The target is a plasmid stabilisation system protein from Pasteurellaceae, possibly a single domain of it.

Target sequence: MSAKNLFITPDADADVRAILADVQAYTGSALSILKLKNAFIEKFRLIAAFPHAGKQRNDNTREIFCRHYRIVYREFDDRVEILTVIHSRRKYPR

Starting nanobody, numbered sequentially along the chain: EVQLVESGGGVVQPGGSLRLSCVASRIISSLSEFAWYRQTPGNQRDWLATITFDEDTKYADSVKGRFTVSRDNAKNTVYLQMNSLRPEDTALYYCRDTLTNYWGQGTLVTVSS

Computed backbone of the complex, before any changes:
Amino acid sequence: MSAKNLFITPDADADVRAILADVQAYTGSALSILKLKNAFIEKFRLIAAFPHAGKQRNDNTREIFCRHYRIVYREFDDRVEILTVIHSRRKYPR
Amino acid sequence: EVQLVESGGGVVQPGGSLRLSCVASRIISSLSEFAWYRQTPGNQRDWLATITFDEDTKYADSVKGRFTVSRDNAKNTVYLQMNSLRPEDTALYYCRDTLTNYWGQGTLVTVSS
């Protein structure tokens, strides 16, 4: 068994959709959207295969960067959950 | 919770057609990629077809030209159109979200004269 199941939370999925919409609005570039989608897919697969690849946080979560975005995730025994995806320069809601 | 549900299986004559559906119980991520597999008793699941998030497709040689995979993200659904069915296509058919590694429970296709 090489990779754990990956669960993308509703919040994280909404984050990804918002990010892609913003990039579309800013760039108007289908190529930019394709590249960003591929980058997210590659990082999500990396997280599922190697949950310890990201930097450990103090709340039993980890984070890893994908371009200018921070992916926050949590490992469980049977799965990894993507909790949020935020732009690295954006202030966090608590 | 159930992530994927296949439907559309049934009994069909050789040479017939069926369209399988795979509906996600939640909104399909625009990043998800899907594959169809089938399994006969005593055997491992055989890969049949894959569709990427941008709708590129690949097929196993055994089904190329007869089966077509497609997706409708607005309906959270992936399809497998199966034409020119043969008795050896009789199997339990599964869809899989290859990003999340979740599987459906399967839908049975029986091709019999």

Nothing was tested at the bench: all structures and effects on binding come from a model.

## Mutant 1: S29G and L31R

Two CDR1 swaps, S29G and L31R, were predicted to weaken binding greatly. Binder Leu31 had sat among target Val16, Lys37, Phe40, Ile41 and Phe44, while Ser29 only grazed target Ile8 and Asp13. The mutant could not be placed reliably, plausibly because arginine brought a charge into a largely hydrophobic pocket, though glycine may also have loosened the loop.

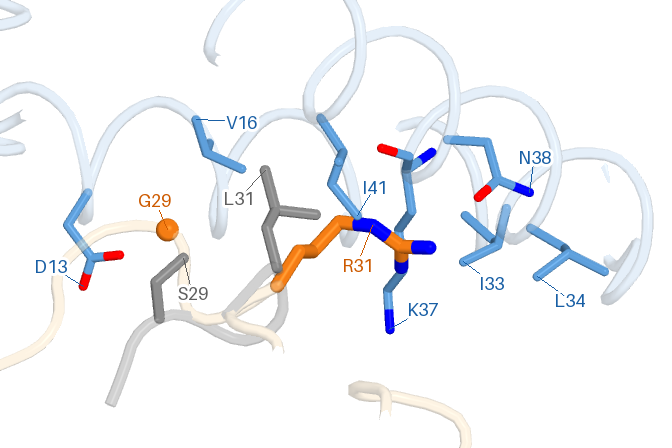
L31R and S29G overlaid on the earlier pose near target Asp13, Val16, Lys37 and Ile41, with old side chains gray, new ones orange and target residues blue. Each close-up shows one of several predicted models, with close polar atoms joined by dashes; the text counts only contacts that most of the models share.

## Mutant 2: S30Y and T100E

S30Y in CDR1 with T100E in CDR3 left predicted binding about the same, and neither was kept. Where serine had made little contact, Tyr30 lay against target Arg17, Leu20 and Lys37 and hydrogen-bonded to Asp13 and Lys37. Binder Glu100 traded threonine's backbone pairing with target Leu6 for a hydrogen bond to the Ile8 backbone. Binder Leu31 and Phe53 lost some packing, perhaps cancelling the gains.

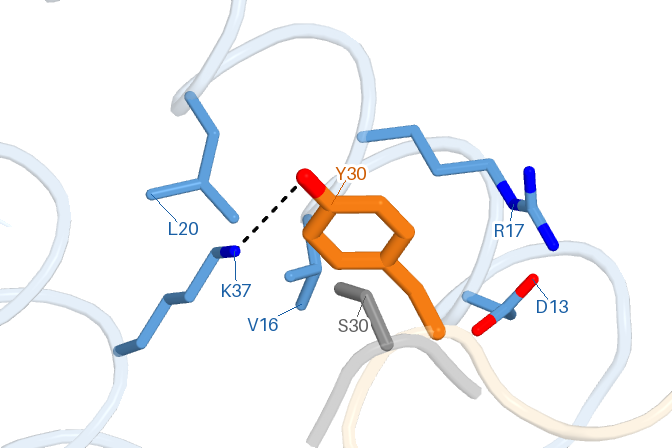
S30Y beside target Asp13, Arg17, Leu20 and Lys37.

## Mutant 3: L99V and Y102E

With L99V and Y102E, both in CDR3, the nanobody was less likely to bind, by the model. Binder Leu99 had touched target Leu6 and Phe44, and Tyr102 had rested on target Asn5. No dependable pose emerged, but a shorter side chain and a carboxylate replacing a ring would each offer less nonpolar surface.

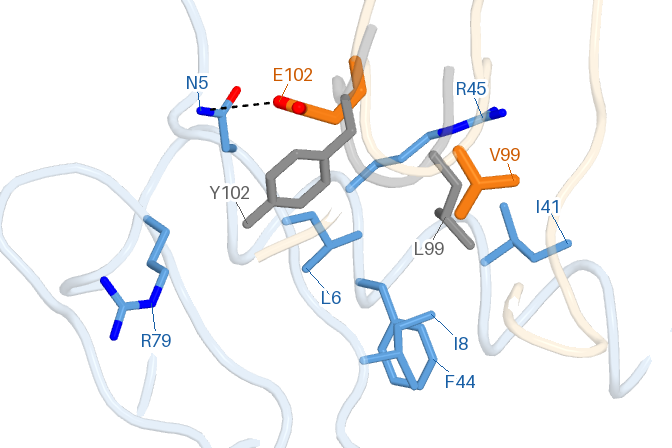
L99V and Y102E near target Asn5, Leu6 and Phe44.

## Mutant 4: S30V and D54N

Combining S30V in CDR1 with D54N in CDR2 was predicted to strengthen binding, and this became the running best. Binder Val30 nestled against target Arg17 and Leu20, its backbone hydrogen-bonding to Asp13, and the backbone of binder Ile28 gained a bond to target Arg17. Binder residue 54 merely brushed target Leu34 before and after. The contacts point to valine's added nonpolar surface, although the swaps were not separated.

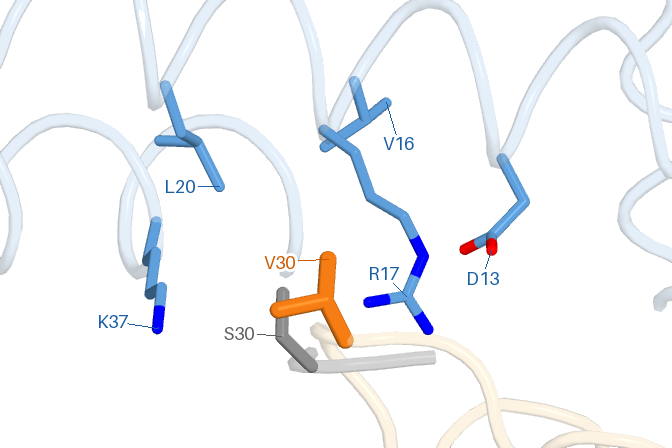
S30V beside target Asp13, Arg17 and Leu20.

## Mutant 5: V30I and Y102A

V30I in CDR1 and Y102A in CDR3 lowered predicted binding. Binder Ile30 kept valine's contacts and also reached target Lys37. Ala102, however, no longer met target Asn5, and neighbouring binder Asn101 lost its hydrogen bond to the target Lys4 backbone. Removing the ring seems the likelier cause.

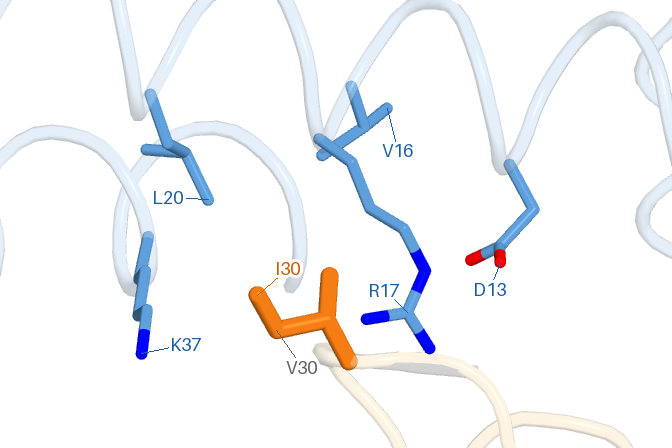
V30I beside target Arg17, Leu20 and Lys37.

## Mutant 6: E33N and T100I

The model made binding much less likely with E33N in CDR1 and T100I in CDR3. Binder Glu33 had formed a salt bridge with target Arg45, which neutral asparagine cannot do. Thr100 had paired backbone to backbone with target Leu6, something isoleucine could in principle preserve. With the mutant's placement uncertain, the cause stayed open.

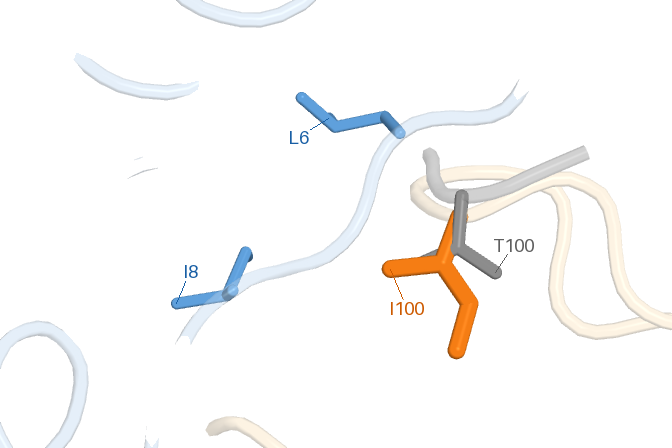
T100I near target Leu6 and Ile8.

## Mutant 7: R26E and L31E

Predicted binding fell sharply with the CDR1 swaps R26E and L31E, and no convincing complex formed. Binder Arg26 had only skimmed target Pro10 in the running best, whereas Leu31 filled the pocket by target Phe40 and Phe44. Burying a carboxylate there would be costly, so that swap is the stronger suspect.

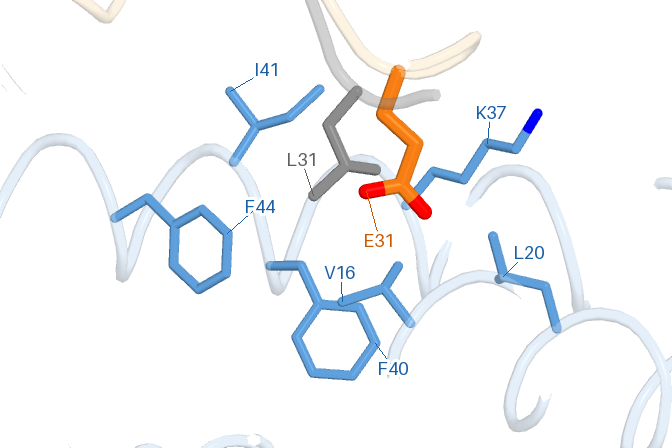
L31E overlaid on the earlier pose among target Val16, Phe40, Ile41 and Phe44.

## Mutant 8: L31Y and N101H

L31Y in CDR1, together with N101H in CDR3, was predicted to weaken binding severely. The model could not settle on a pose. Tyrosine may be too bulky, or its hydroxyl too polar, for the pocket that held binder Leu31, while histidine put at risk the bond from binder Asn101 to the target Lys4 backbone.

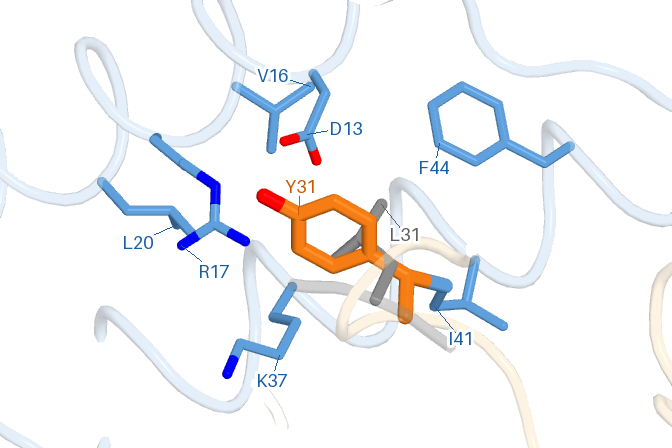
L31Y near target Val16, Lys37, Ile41 and Phe44.

## Mutant 9: L31Y and N101K

Pairing L31Y with N101K instead also left the nanobody far less likely to bind, by the model, again without a trustworthy pose. The shared tyrosine suggests a poor fit in the leucine's pocket. Still, both mutants also replaced binder Asn101, so its hydrogen bond could have mattered too.

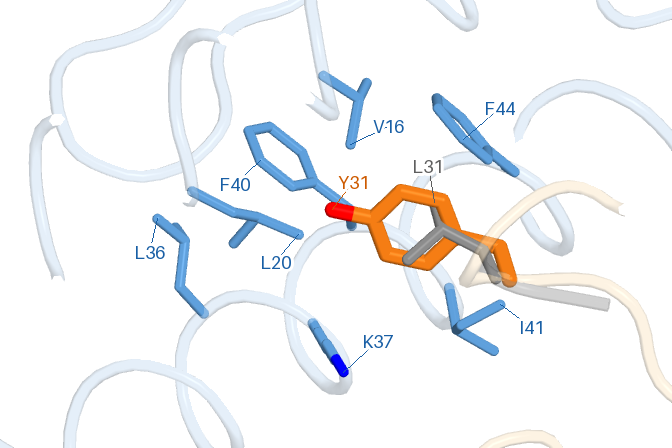
L31Y near target Val16, Phe40, Ile41 and Phe44.

## Mutant 10: S29R and E33D

A large predicted loss of binding followed S29R and E33D in CDR1. In the running best, binder Ser29 hydrogen-bonded to target Asp13 and Glu33 paired with target Arg45. Arginine might not fit where serine did, and aspartate keeps the charge but has less reach. No reliable pose was available to check either idea.

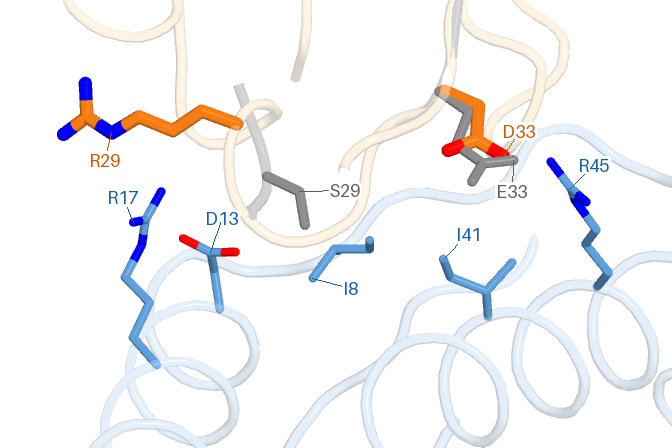
S29R and E33D overlaid on the earlier pose near target Asp13 and Arg45.

## Mutant 11: F34M and Y102F

F34M in CDR1 plus Y102F in CDR3 made binding more likely, by the model, and both were carried forward. Binder residue 34 had no lasting target contact in either form. Phe102 kept target Asn5 and added Phe7, an aromatic neighbour that may suit a ring without a hydroxyl.

The interface also shifted. Binder Val30 exchanged target Leu20 for Val16, the Ile28 bond to target Arg17 went, and the binder Thr98 backbone bonded to target Arg45. The salt bridge from binder Glu33 disappeared, so it was apparently dispensable here.

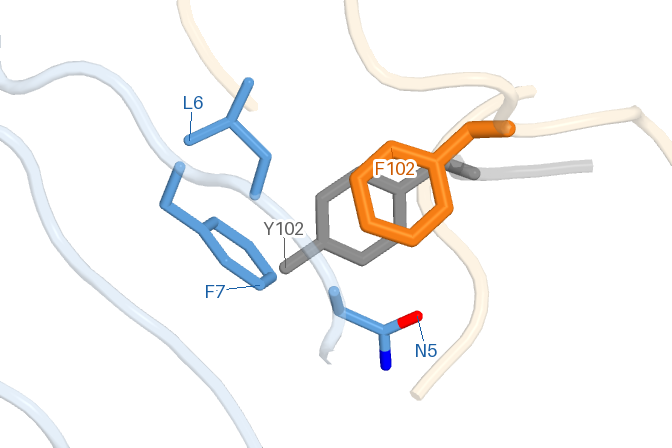
Y102F beside target Asn5, Leu6 and Phe7.

## Mutant 12: T52D and T98G

T52D in CDR2 and T98G in CDR3 were predicted to strengthen binding, giving a new running best. Binder residue 52 stayed out of steady contact. Gly98 retained the backbone bond to target Arg45, and the binder Leu99 backbone now bonded to it too, although Leu99 lost target Phe44 and Thr100 its packing with target Leu6. Glycine may have let the loop settle around the arginine, but an indirect effect of Asp52 cannot be excluded.

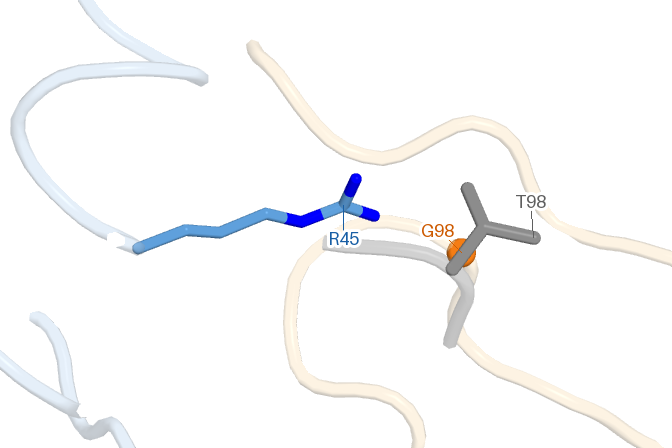
T98G beside target Arg45.

## Mutant 13: N54D and E55G

The CDR2 swaps N54D and E55G made no real difference to predicted binding and were dropped. Binder Asp54 turned a glancing contact with target Lys37 into a salt bridge, while residue 55 had no persistent contact either way. An exposed ion pair often gains little over hydration, which may explain this.

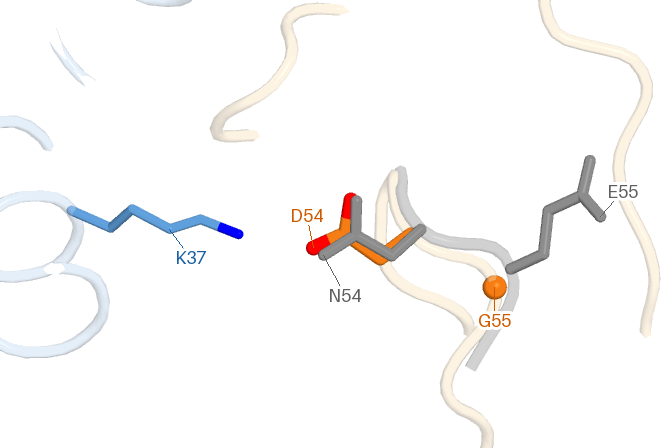
N54D and E55G near target Lys37.

## Mutant 14: I27H and L31V

With I27H and L31V in CDR1, modelled binding was much weaker. Binder His27 gave up isoleucine's contact with target Pro10 but hydrogen-bonded to Asp13 and Arg17. Val31 reached only target Ile41, presumably too short to fill the pocket. Binder Gln3 also left target Phe7, and Leu99 lost its bond to target Arg45.

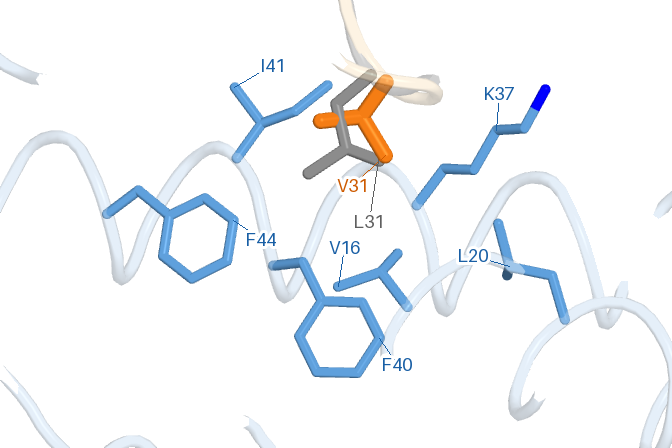
L31V among target Val16, Phe40, Ile41 and Phe44.

## Mutant 15: S29N and G98Y

S29N in CDR1 and G98Y in CDR3 were predicted to weaken binding markedly. Binder Asn29 preserved the hydrogen bond to target Asp13 and added contact with Ile8. Tyr98 hardly met target Arg45, and the backbone bonds from binder residues 98 and 99 both vanished, suggesting the ring disturbed the loop. Elsewhere, binder Ile27 left target Pro10, and Phe53 moved from target Arg17 to Leu34 and Lys37.

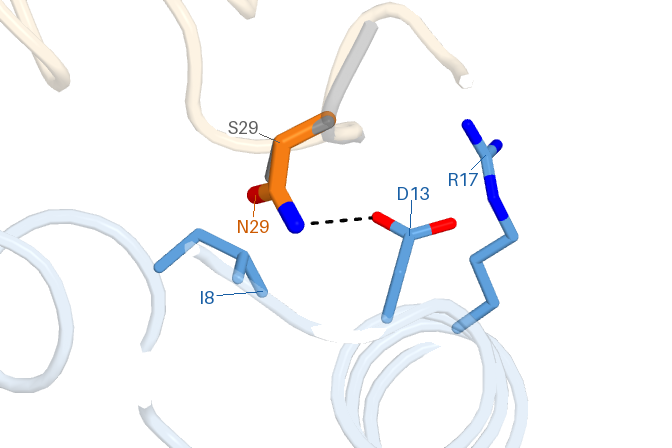
S29N beside target Ile8, Asp13 and Arg17.

## Mutant 16: F53L and N101F

Binding became far less likely, by the model, with F53L in CDR2 and N101F in CDR3. Binder Phe53 had lain against target Arg17, and leucine held no contact there. Phe101 pressed on target Arg45, which asparagine had only grazed, and binder Thr100 regained target Leu6. A flat ring may suit Arg17 especially well, though these contacts hardly explain so large a drop.

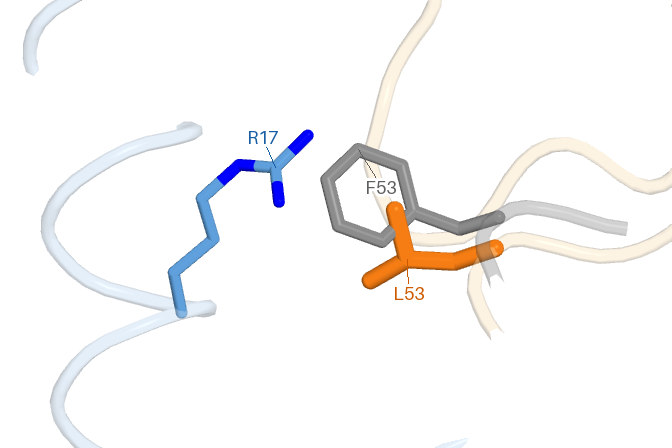
F53L near target Arg17.

## Mutant 17: S29V and L99F

S29V in CDR1 alongside L99F in CDR3 greatly reduced predicted binding and left the pose unresolved. Valine lacks the hydroxyl that binder Ser29 offered target Asp13. Phenylalanine may have crowded the space that binder Leu99 occupied between target Leu6, Ile8 and Ile41.

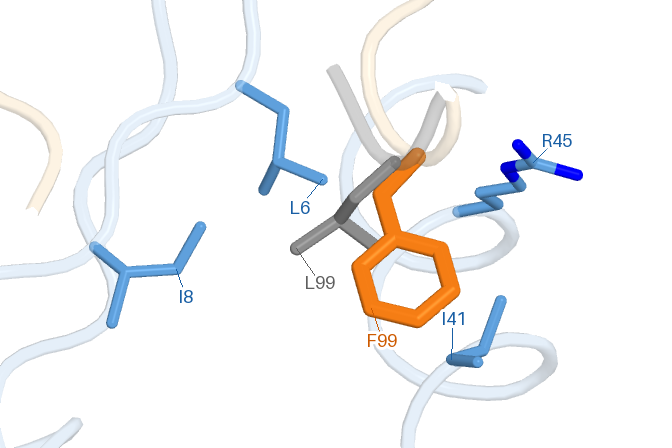
L99F overlaid on the earlier pose among target Leu6, Ile8, Ile41 and Arg45.

## What the target wants

The best design was mutant 12, carrying S30V, F34M, T52D, D54N, T98G and Y102F. It was predicted to bind far better than the starting nanobody, with moderate confidence in its interface.

Final sequence: EVQLVESGGGVVQPGGSLRLSCVASRIISVLSEMAWYRQTPGNQRDWLATIDFNEDTKYADSVKGRFTVSRDNAKNTVYLQMNSLRPEDTALYYCRDGLTNFWGQGTLVTVSS

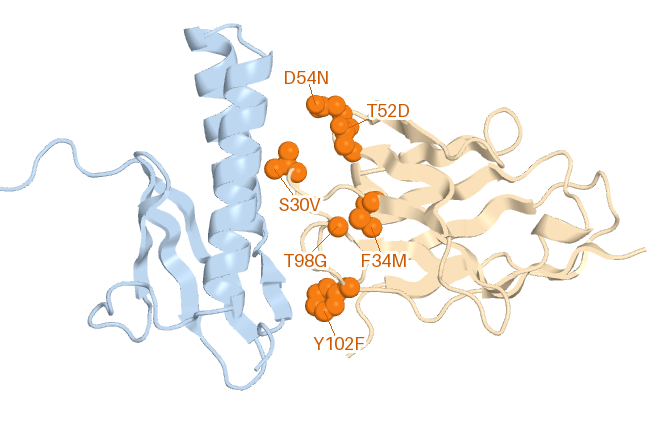
The final complex, with the target pale blue, the binder pale orange and side chains that differ from the start as orange spheres.

Swaps always came in pairs, so individual preferences are inferences. In CDR1, the predictions favor leucine at binder position 31, filling the pocket of target Val16, Lys37, Phe40, Ile41 and Phe44. Beside it they favor a compact hydrophobe at 30 against target Val16, Arg17 and Leu20, serine at 29 bonding to Asp13, and isoleucine at 27 against Pro10. In CDR2, they favor phenylalanine at 53 against target Arg17.

In CDR3, they favor glycine at 98 and leucine at 99, with both backbones bonding to target Arg45 and the leucine meeting Leu6, Ile8 and Ile41. Phenylalanine suits position 102, covering target Asn5 and Phe7, with binder Gln3 and Arg26 also on Phe7.

The predictions argue against charged, larger or smaller side chains at 31, resizing Leu99, replacing Ser29, placing a bulky ring at 98, or removing the rings at 53 and 102. Added hydrogen bonds and salt bridges did not reliably help; the model mostly favored close-fitting nonpolar side chains held in place by backbone hydrogen bonds.